Biochemist: The target is a helix-turn-helix protein domain from Gaiella occulta: MCDNGLTMAEAARESGDEKLARLFAEFEGHVISPGGAAHLLGLSRKTIYTLCKRGELRAFRSDENADKYTPRWVYIPIVDIRDYAVKVGRPIADIEKWLGSSG

The starting design is a 79-residue minibinder: GPSRELSDERYEERMRELIRAMREVAKRVILEARRQGISSPEELFELVREKINSISPPGIILDREQIEEILREALEEIA

In silico complex, binder last:
Amino acid sequence: MCDNGLTMAEAARESGDEKLARLFAEFEGHVISPGGAAHLLGLSRKTIYTLCKRGELRAFRSDENADKYTPRWVYIPIVDIRDYAVKVGRPIADIEKWLGSSG
Amino acid sequence: GPSRELSDERYEERMRELIRAMREVAKRVILEARRQGISSPEELFELVREKINSISPPGIILDREQIEEILREALEEIA
Repeated sequence: MCDNGLTMAEAARESGDEKLARLFAEFEGHVISPGGAAHLLGLSRKTIYTLCKRGELRAFRSDENADKYTPRWVYIPIVDIRDYAVKVGRPIADIEKWLGSSG
Repeated sequence: GPSRELSDERYEERMRELIRAMREVAKRVILEARRQGISSPEELFELVREKINSISPPGIILDREQIEEILREALEEIA
């Protein structure tokens, strides 16, 4: 019987695909890749990495970053993208749609 | 060097979990591909990319370097 607790056997069966989807969902609407950031800001991916290194954009990375001065697995909070766009005078409407709809 | 703290402790831990989960998915893709006689790195790259992109939401797009690193790490874990 599936009561409020999972049966032990059935609870152990979350597939790797389901786990990955669940983890991605935790980031949806909160972060964007460097490629996505480049698109939203109209900048090159190289420039996005430079902004991250300068602290203009926060960059989340894995603990497997082999070179702390070169970001890997970088994701950028979308609010930082908006804040940077405001700072440099770029339109924010598309960025705010991203914040409100996706995730 | 970095001029500002680049991590939120909570997000960093969740990012590590995400990367591990991507590696586990990639390992299964690679093993299934090998059973079908597919072993070239280029074909494995495309299969892993397609699988992960089928799961990721539209706002989280992994670039080529990220997929290549996942593939490399998954192959090392299998070997």

Where do they meet?

Structural biologist: The binder's three helices and its loops cover target residues Leu20, Leu23, Phe24, Phe27, Phe60, Trp73 and Tyr75, a hydrophobic surface edged by Asp17 and Glu26. All structures and binding effects here are computed, not measured. Replacements are always in the binder, and the partners they touch belong to the target.

Biochemist: Take Y11F and E12R in helix 1, P58R in a loop and E73Y in helix 3. Tyr11 rests on Phe27 and Phe60, Glu12 grazes Arg61, and the others have no stable partner.

Structural biologist: This ranks better and becomes the template. The pose shifts: Phe11 adds Val31, Arg12 meets Asp63, the binder's Arg58 backbone hydrogen-bonds to Glu28, and Tyr73 lies against Tyr69 and Pro71. Wider coverage and complementary charge probably help, though no replacement is isolated.

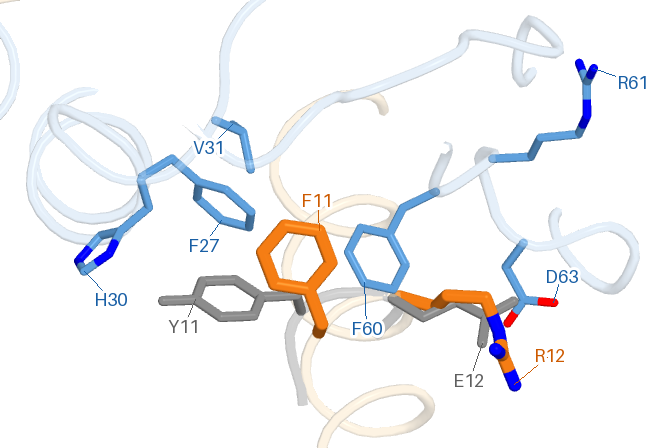
Y11F and E12R, with old side chains gray, new ones orange, and target residues including Phe27, Phe60 and Asp63 blue. Only one of the repeated predictions is pictured each time, with dashes for its possible hydrogen bonds; a bond that most other predictions lack is treated as absent in the text.

Biochemist: What about D8P in helix 1, where Asp8 skims Phe60?

Structural biologist: Predicted affinity rises, so it is kept. Pro8 has no steady partner here, so contacts don't explain the gain; proline may stabilize the helix's start.

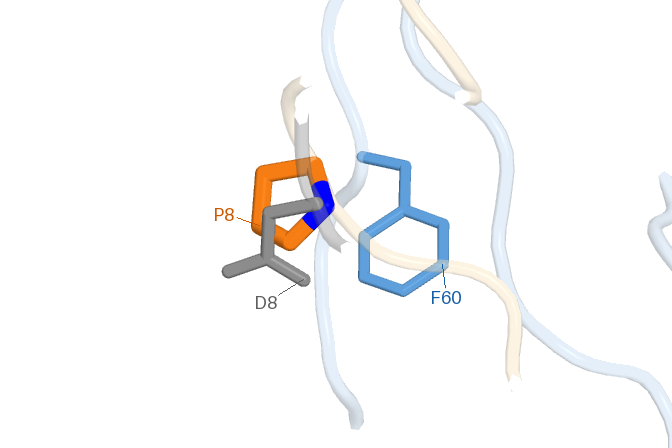
D8P beside target Phe60.

Biochemist: And R14K? Arg14, in helix 1, forms a salt bridge with Glu26 and leans on Phe27.

Structural biologist: It ranks lower, so Arg14 stays. Lysine retains both interactions, leaving the cause unclear.

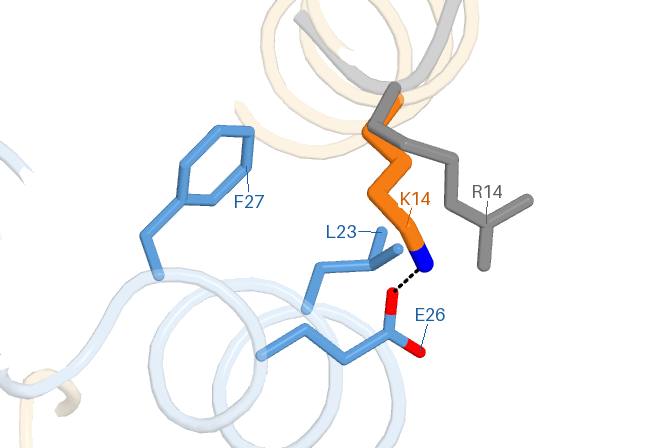
R14K with target Leu23, Glu26 and Phe27.

Biochemist: In the loops, R4P and I60F? Arg4 has no regular partner, and Ile60 touches Phe24.

Structural biologist: The predicted effect is negative, and neither is kept. The new ring adds Phe27 and Tyr75, but binder Arg16 loses its salt bridge to Asp63. Extra bulk may disturb the fit elsewhere.

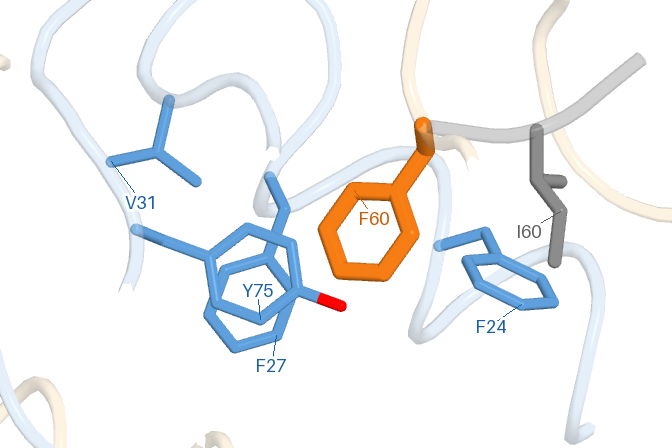
I60F among target Phe24, Phe27 and Tyr75.

Biochemist: Consider F11L, E24R, R58K and E77H. Phe11 contacts Phe27, Phe60, Arg61 and Tyr75; binder Arg58 pairs with Glu28; Glu77 in helix 3 touches Tyr69; Glu24 in helix 1 is free.

Structural biologist: The design ranks far worse, and the template stands. Leu11 loses Arg61 and Tyr75, Lys58 gives up the salt bridge while gaining hydrogen bonds, and Arg24 approaches the target's Lys19. Reduced packing and charge repulsion could both contribute.

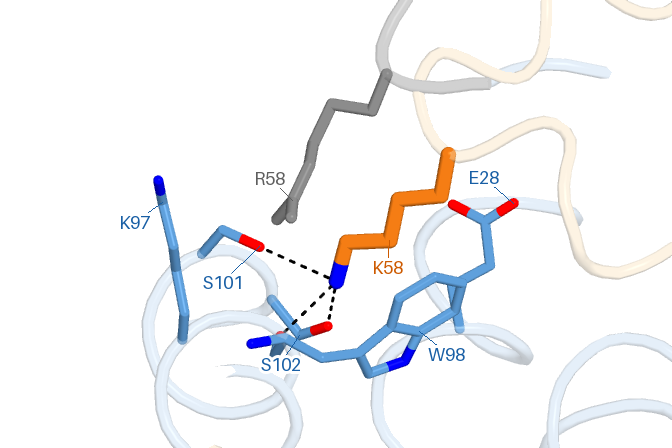
R58K near target Glu28, Trp98 and Ser101.

Biochemist: Suppose F11L comes with L6E, R28A and R58G? Leu6, in the opening loop, sits on Phe60, and Arg28 in helix 1 pairs with Asp17.

Structural biologist: Predicted affinity falls steeply, so these are dropped. Leu11 holds only Phe60, Glu6 just brushes His30, and the bridges to Asp17 and Glu28 vanish. Both packing and charge pairing seem to suffer.

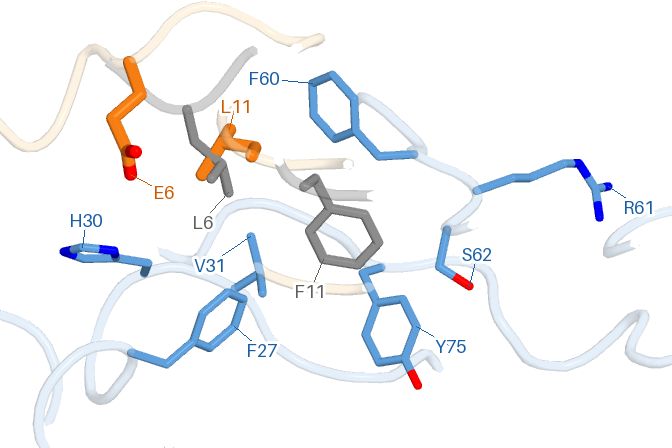
F11L and L6E with target Phe27, His30, Phe60 and Tyr75.

Biochemist: How about F11V, M15F, R20Y and L62W? In helix 1, Met15 touches Phe27, Ser62 and Tyr75, and Arg20 grazes Asp67. Loop residue Leu62 meets Trp73.

Structural biologist: It ranks far lower and is set aside. Phe15 and Trp62 gain aromatic neighbours, but Val11 reaches only Tyr75. Perhaps bulk elsewhere cannot substitute for the ring at 11, though the effects are entangled.

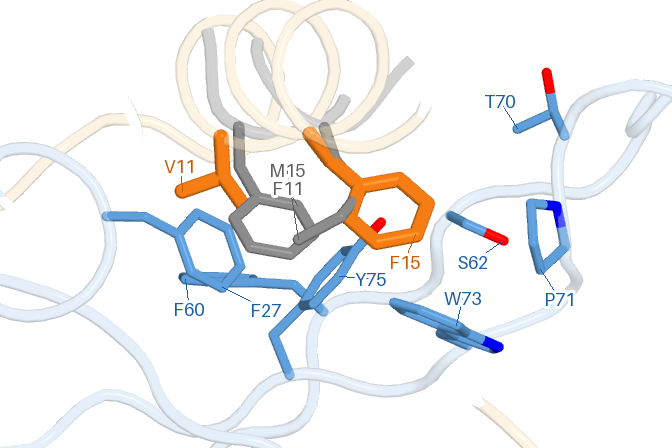
M15F and F11V against target Phe27, Phe60, Trp73 and Tyr75.

Biochemist: And L6F with M22F? Leu6 touches Phe60, while Met22 in helix 1 touches Leu20, Phe24 and Trp73.

Structural biologist: The pair is predicted to improve binding and joins the template. Phe6 spreads across Phe27, His30, Val31 and Phe60, while Phe22 keeps Leu20 and Trp73. Broader hydrophobic coverage at 6 is a plausible reason, but neither is tested alone.

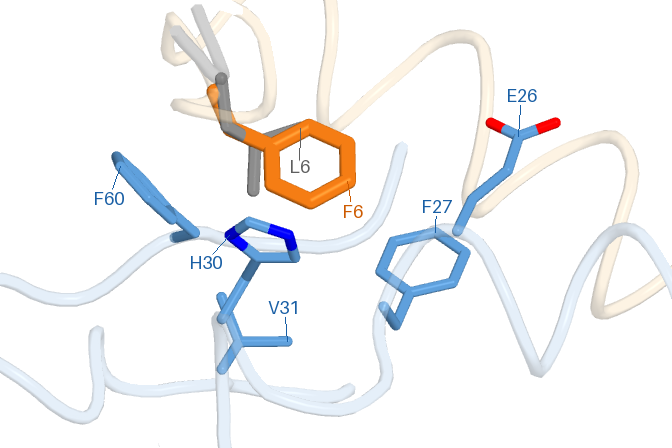
L6F with target Phe27, His30, Val31 and Phe60.

Biochemist: What of the loop replacements E5P and R58E? Glu5 pairs with the target's Arg58, and the binder's own Arg58 with Glu28.

Structural biologist: That ranks worse, leaving the template unchanged. Neither new residue holds on to the target. The missing salt bridges may explain it, and Glu28 could repel a glutamate.

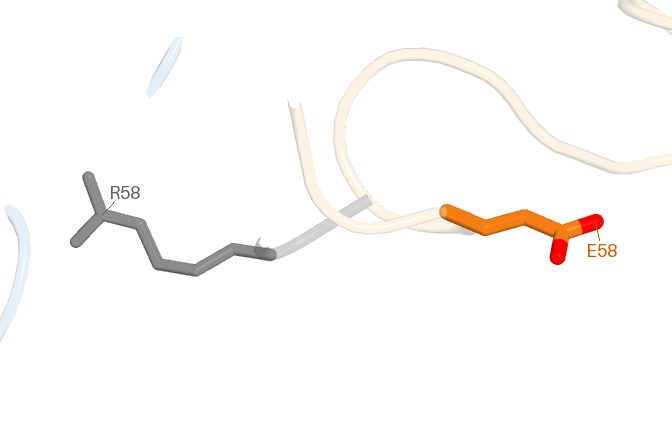
R58E, with the old binder laid onto the new pose and no target residue close enough to draw.

Biochemist: Then F11Q and R16K? Phe11 sits among Phe27, Val31, Phe60, Arg61 and Tyr75; Arg16, along the same helix, pairs with Asp63 and touches Ala66.

Structural biologist: The predicted effect is strongly negative, and both are discarded. No reliable arrangement of the complex emerges, so I can only infer that polar glutamine suits that largely hydrophobic patch poorly.

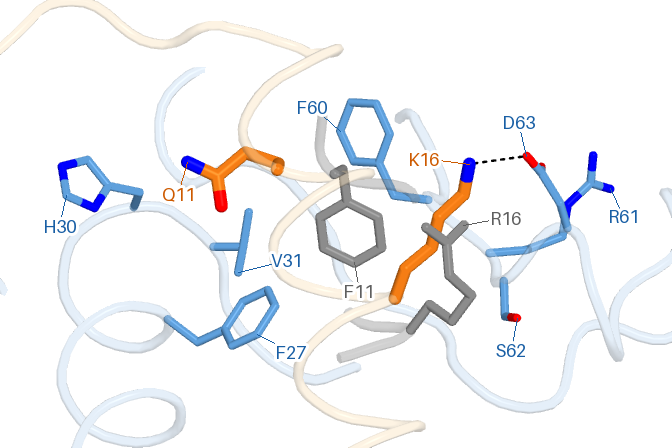
F11Q and R16K with target Phe27, Phe60 and Asp63.

Biochemist: Take L18I, R20K, R28N and E76D. Leu18 in helix 1 lies on Leu23, Phe24 and Phe27. Arg20 now pairs with Asp67, Arg28 with Asp17, and Glu76 in helix 3 skims Tyr69.

Structural biologist: It ranks much lower, so the template holds. Ile18 loses Phe24, and the other three disengage. Altered branching and broken salt bridges probably share the blame.

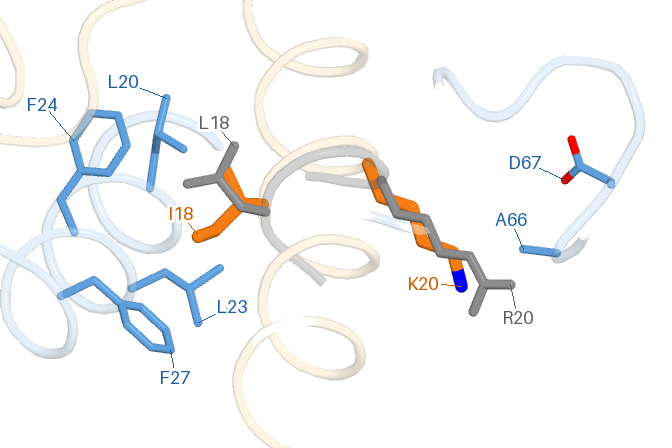
L18I and R20K near target Leu23, Phe24, Phe27 and Asp67.

Biochemist: What about R14Y, I19R, R23W and L62F? In helix 1, Arg14 pairs with Glu26, Ile19 contacts Thr70, Pro71 and Trp73, and Arg23 engages Asp67 and Tyr69. Leu62 touches Phe24 and Trp73.

Structural biologist: They are predicted to impair binding severely, and none is retained. Phe62 keeps its partners, but Tyr14 holds only Phe27, Arg19 only Trp73, and Trp23 nothing. Neutral rings cannot form salt bridges, which likely accounts for part of the loss.

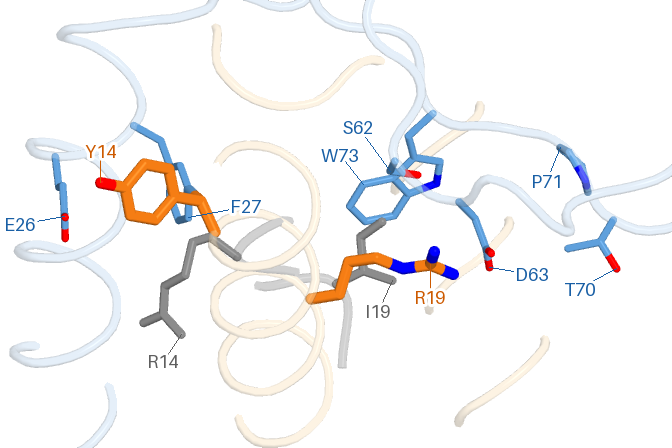
I19R and R14Y with target Glu26, Phe27, Pro71 and Trp73.

Biochemist: And F6Y with M15P? Phe6 covers the patch around Val31, and Met15 touches Phe27, Ser62, Trp73 and Tyr75.

Structural biologist: This ranks far worse and is dropped. The binder cannot be placed with confidence. A mid-helix proline may disrupt helix 1, though tyrosine's hydroxyl could also matter.

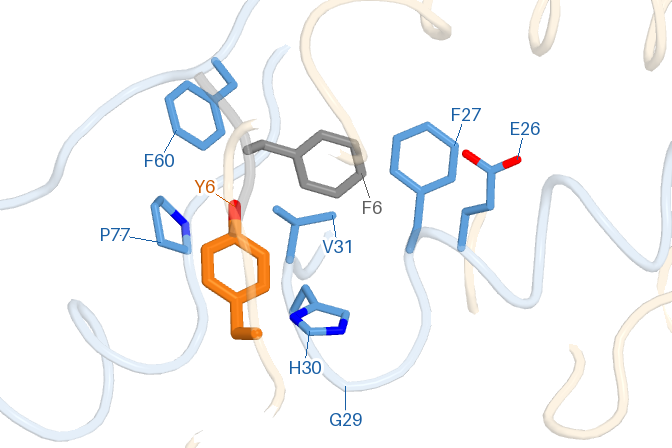
F6Y, with the variant laid onto the earlier design's pose, near target Phe27, His30, Val31 and Phe60.

Biochemist: How do R16K, R58M, Y73F and E76D fare? The arginines pair with Asp63 and Glu28, Tyr73 rests on Tyr69 and Pro71, and Glu76 grazes Tyr69.

Structural biologist: Predicted affinity falls sharply, so the template remains. Lys16 merely brushes Ser62, Met58 turns to Trp98, and Phe73 and Asp76 lack steady partners. Losing both salt bridges and the tyrosine's packing is a likely cause.

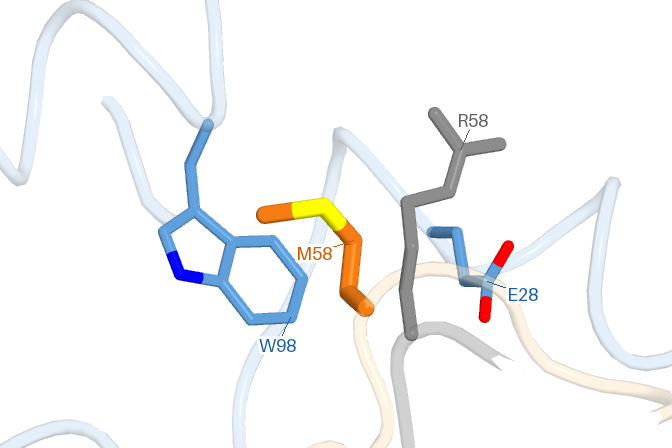
R58M with target Glu28 and Trp98.

Biochemist: What of E5V and I19T? Glu5 pairs with target Arg58, and Ile19 lies against Thr70, Pro71 and Trp73.

Structural biologist: The pair ranks much worse and is not adopted. Val5 only skims His30, and Thr19 retains just Pro71. A missing charge and a smaller, more polar side chain may each loosen the fit.

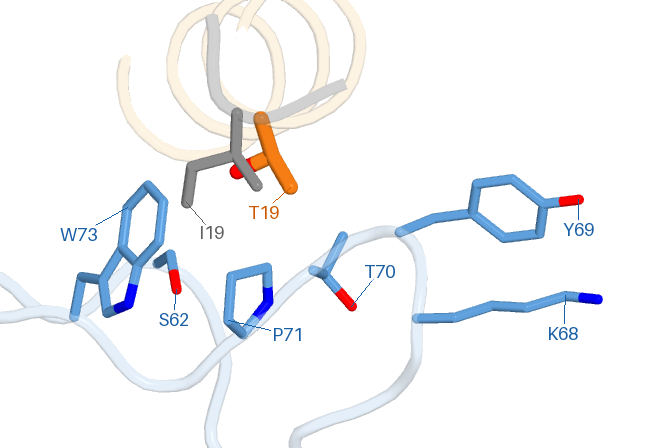
I19T beside target Thr70, Pro71 and Trp73.

Biochemist: Consider F6S, S56A, I61G and Y73E. Phe6 and Tyr73 sit as before. Loop residues Ser56 and Ile61 touch Phe24, and Ile61 also meets Phe27 and Tyr75.

Structural biologist: The predicted effect is large and negative, so nothing carries forward. Ala56 keeps Phe24, but Ser6 and Glu73 let go, and Gly61 makes only a backbone hydrogen bond to Ser33. Lost hydrophobic packing probably dominates.

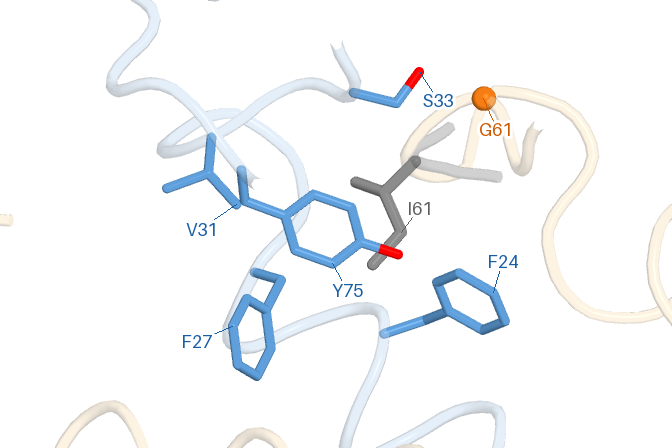
I61G with target Phe24, Phe27, Ser33 and Tyr75.

Biochemist: And L18M alone, where Leu18 contacts Leu23, Phe24 and Phe27?

Structural biologist: It ranks far lower, so leucine stays. Met18 loses Leu23, and binder Phe6 and Met15 both leave Phe27. Together with the L18I design, this suggests that shape matters here beyond hydrophobicity.

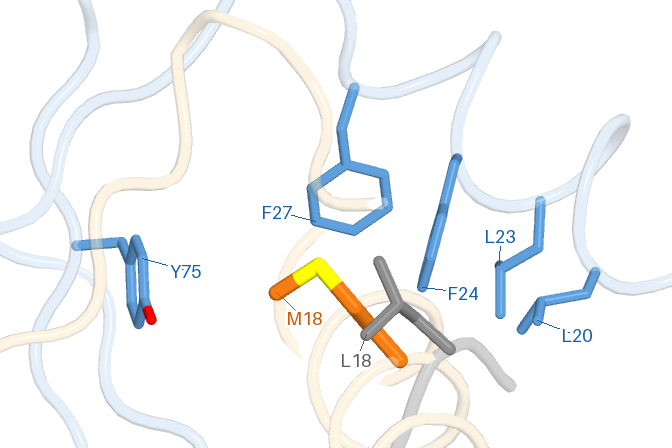
L18M among target Leu23, Phe24 and Phe27.

Biochemist: Which design is best overall?

Structural biologist: The one carrying L6F, D8P, Y11F, E12R, M22F, P58R and E73Y, which ranks far better than the start and has a confidently predicted interface: GPSREFSPERFRERMRELIRAFREVAKRVILEARRQGISSPEELFELVREKINSISPRGIILDREQIEEILRYALEEIA

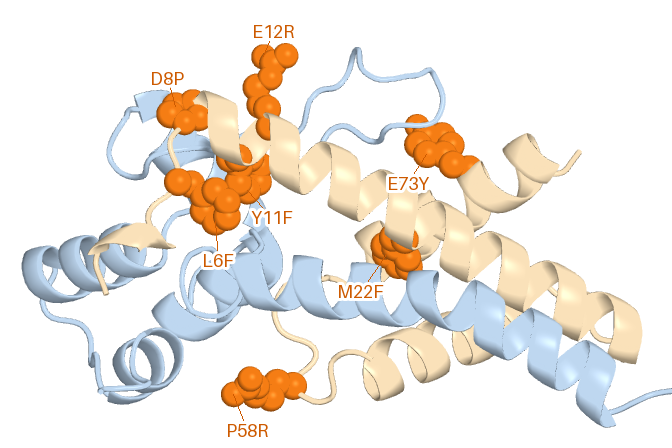
The final complex, with the target pale blue, the binder pale orange and side chains that differ from the start as orange spheres.

Biochemist: So what does this target want from a binder?

Structural biologist: The predictions favor a close-fitting hydrophobic face: binder Phe6 and Phe11 over target Phe27 and Phe60, Leu18 and Ile61 against Phe24 and Phe27, Met15, Ile19 and Phe22 around Trp73, and Tyr73 on Tyr69 and Pro71. Around it, they favor binder arginines at 14, 16, 20, 23, 28 and 58 facing acidic residues, and Glu5 facing target Arg58. Only Pro8, Arg14 and Leu18 are supported by single replacements; the rest is inferred from combinations. They argue against shrinking the hydrophobic anchors or making them polar, removing salt bridges, placing proline mid-helix, and assuming that similar side chains are interchangeable.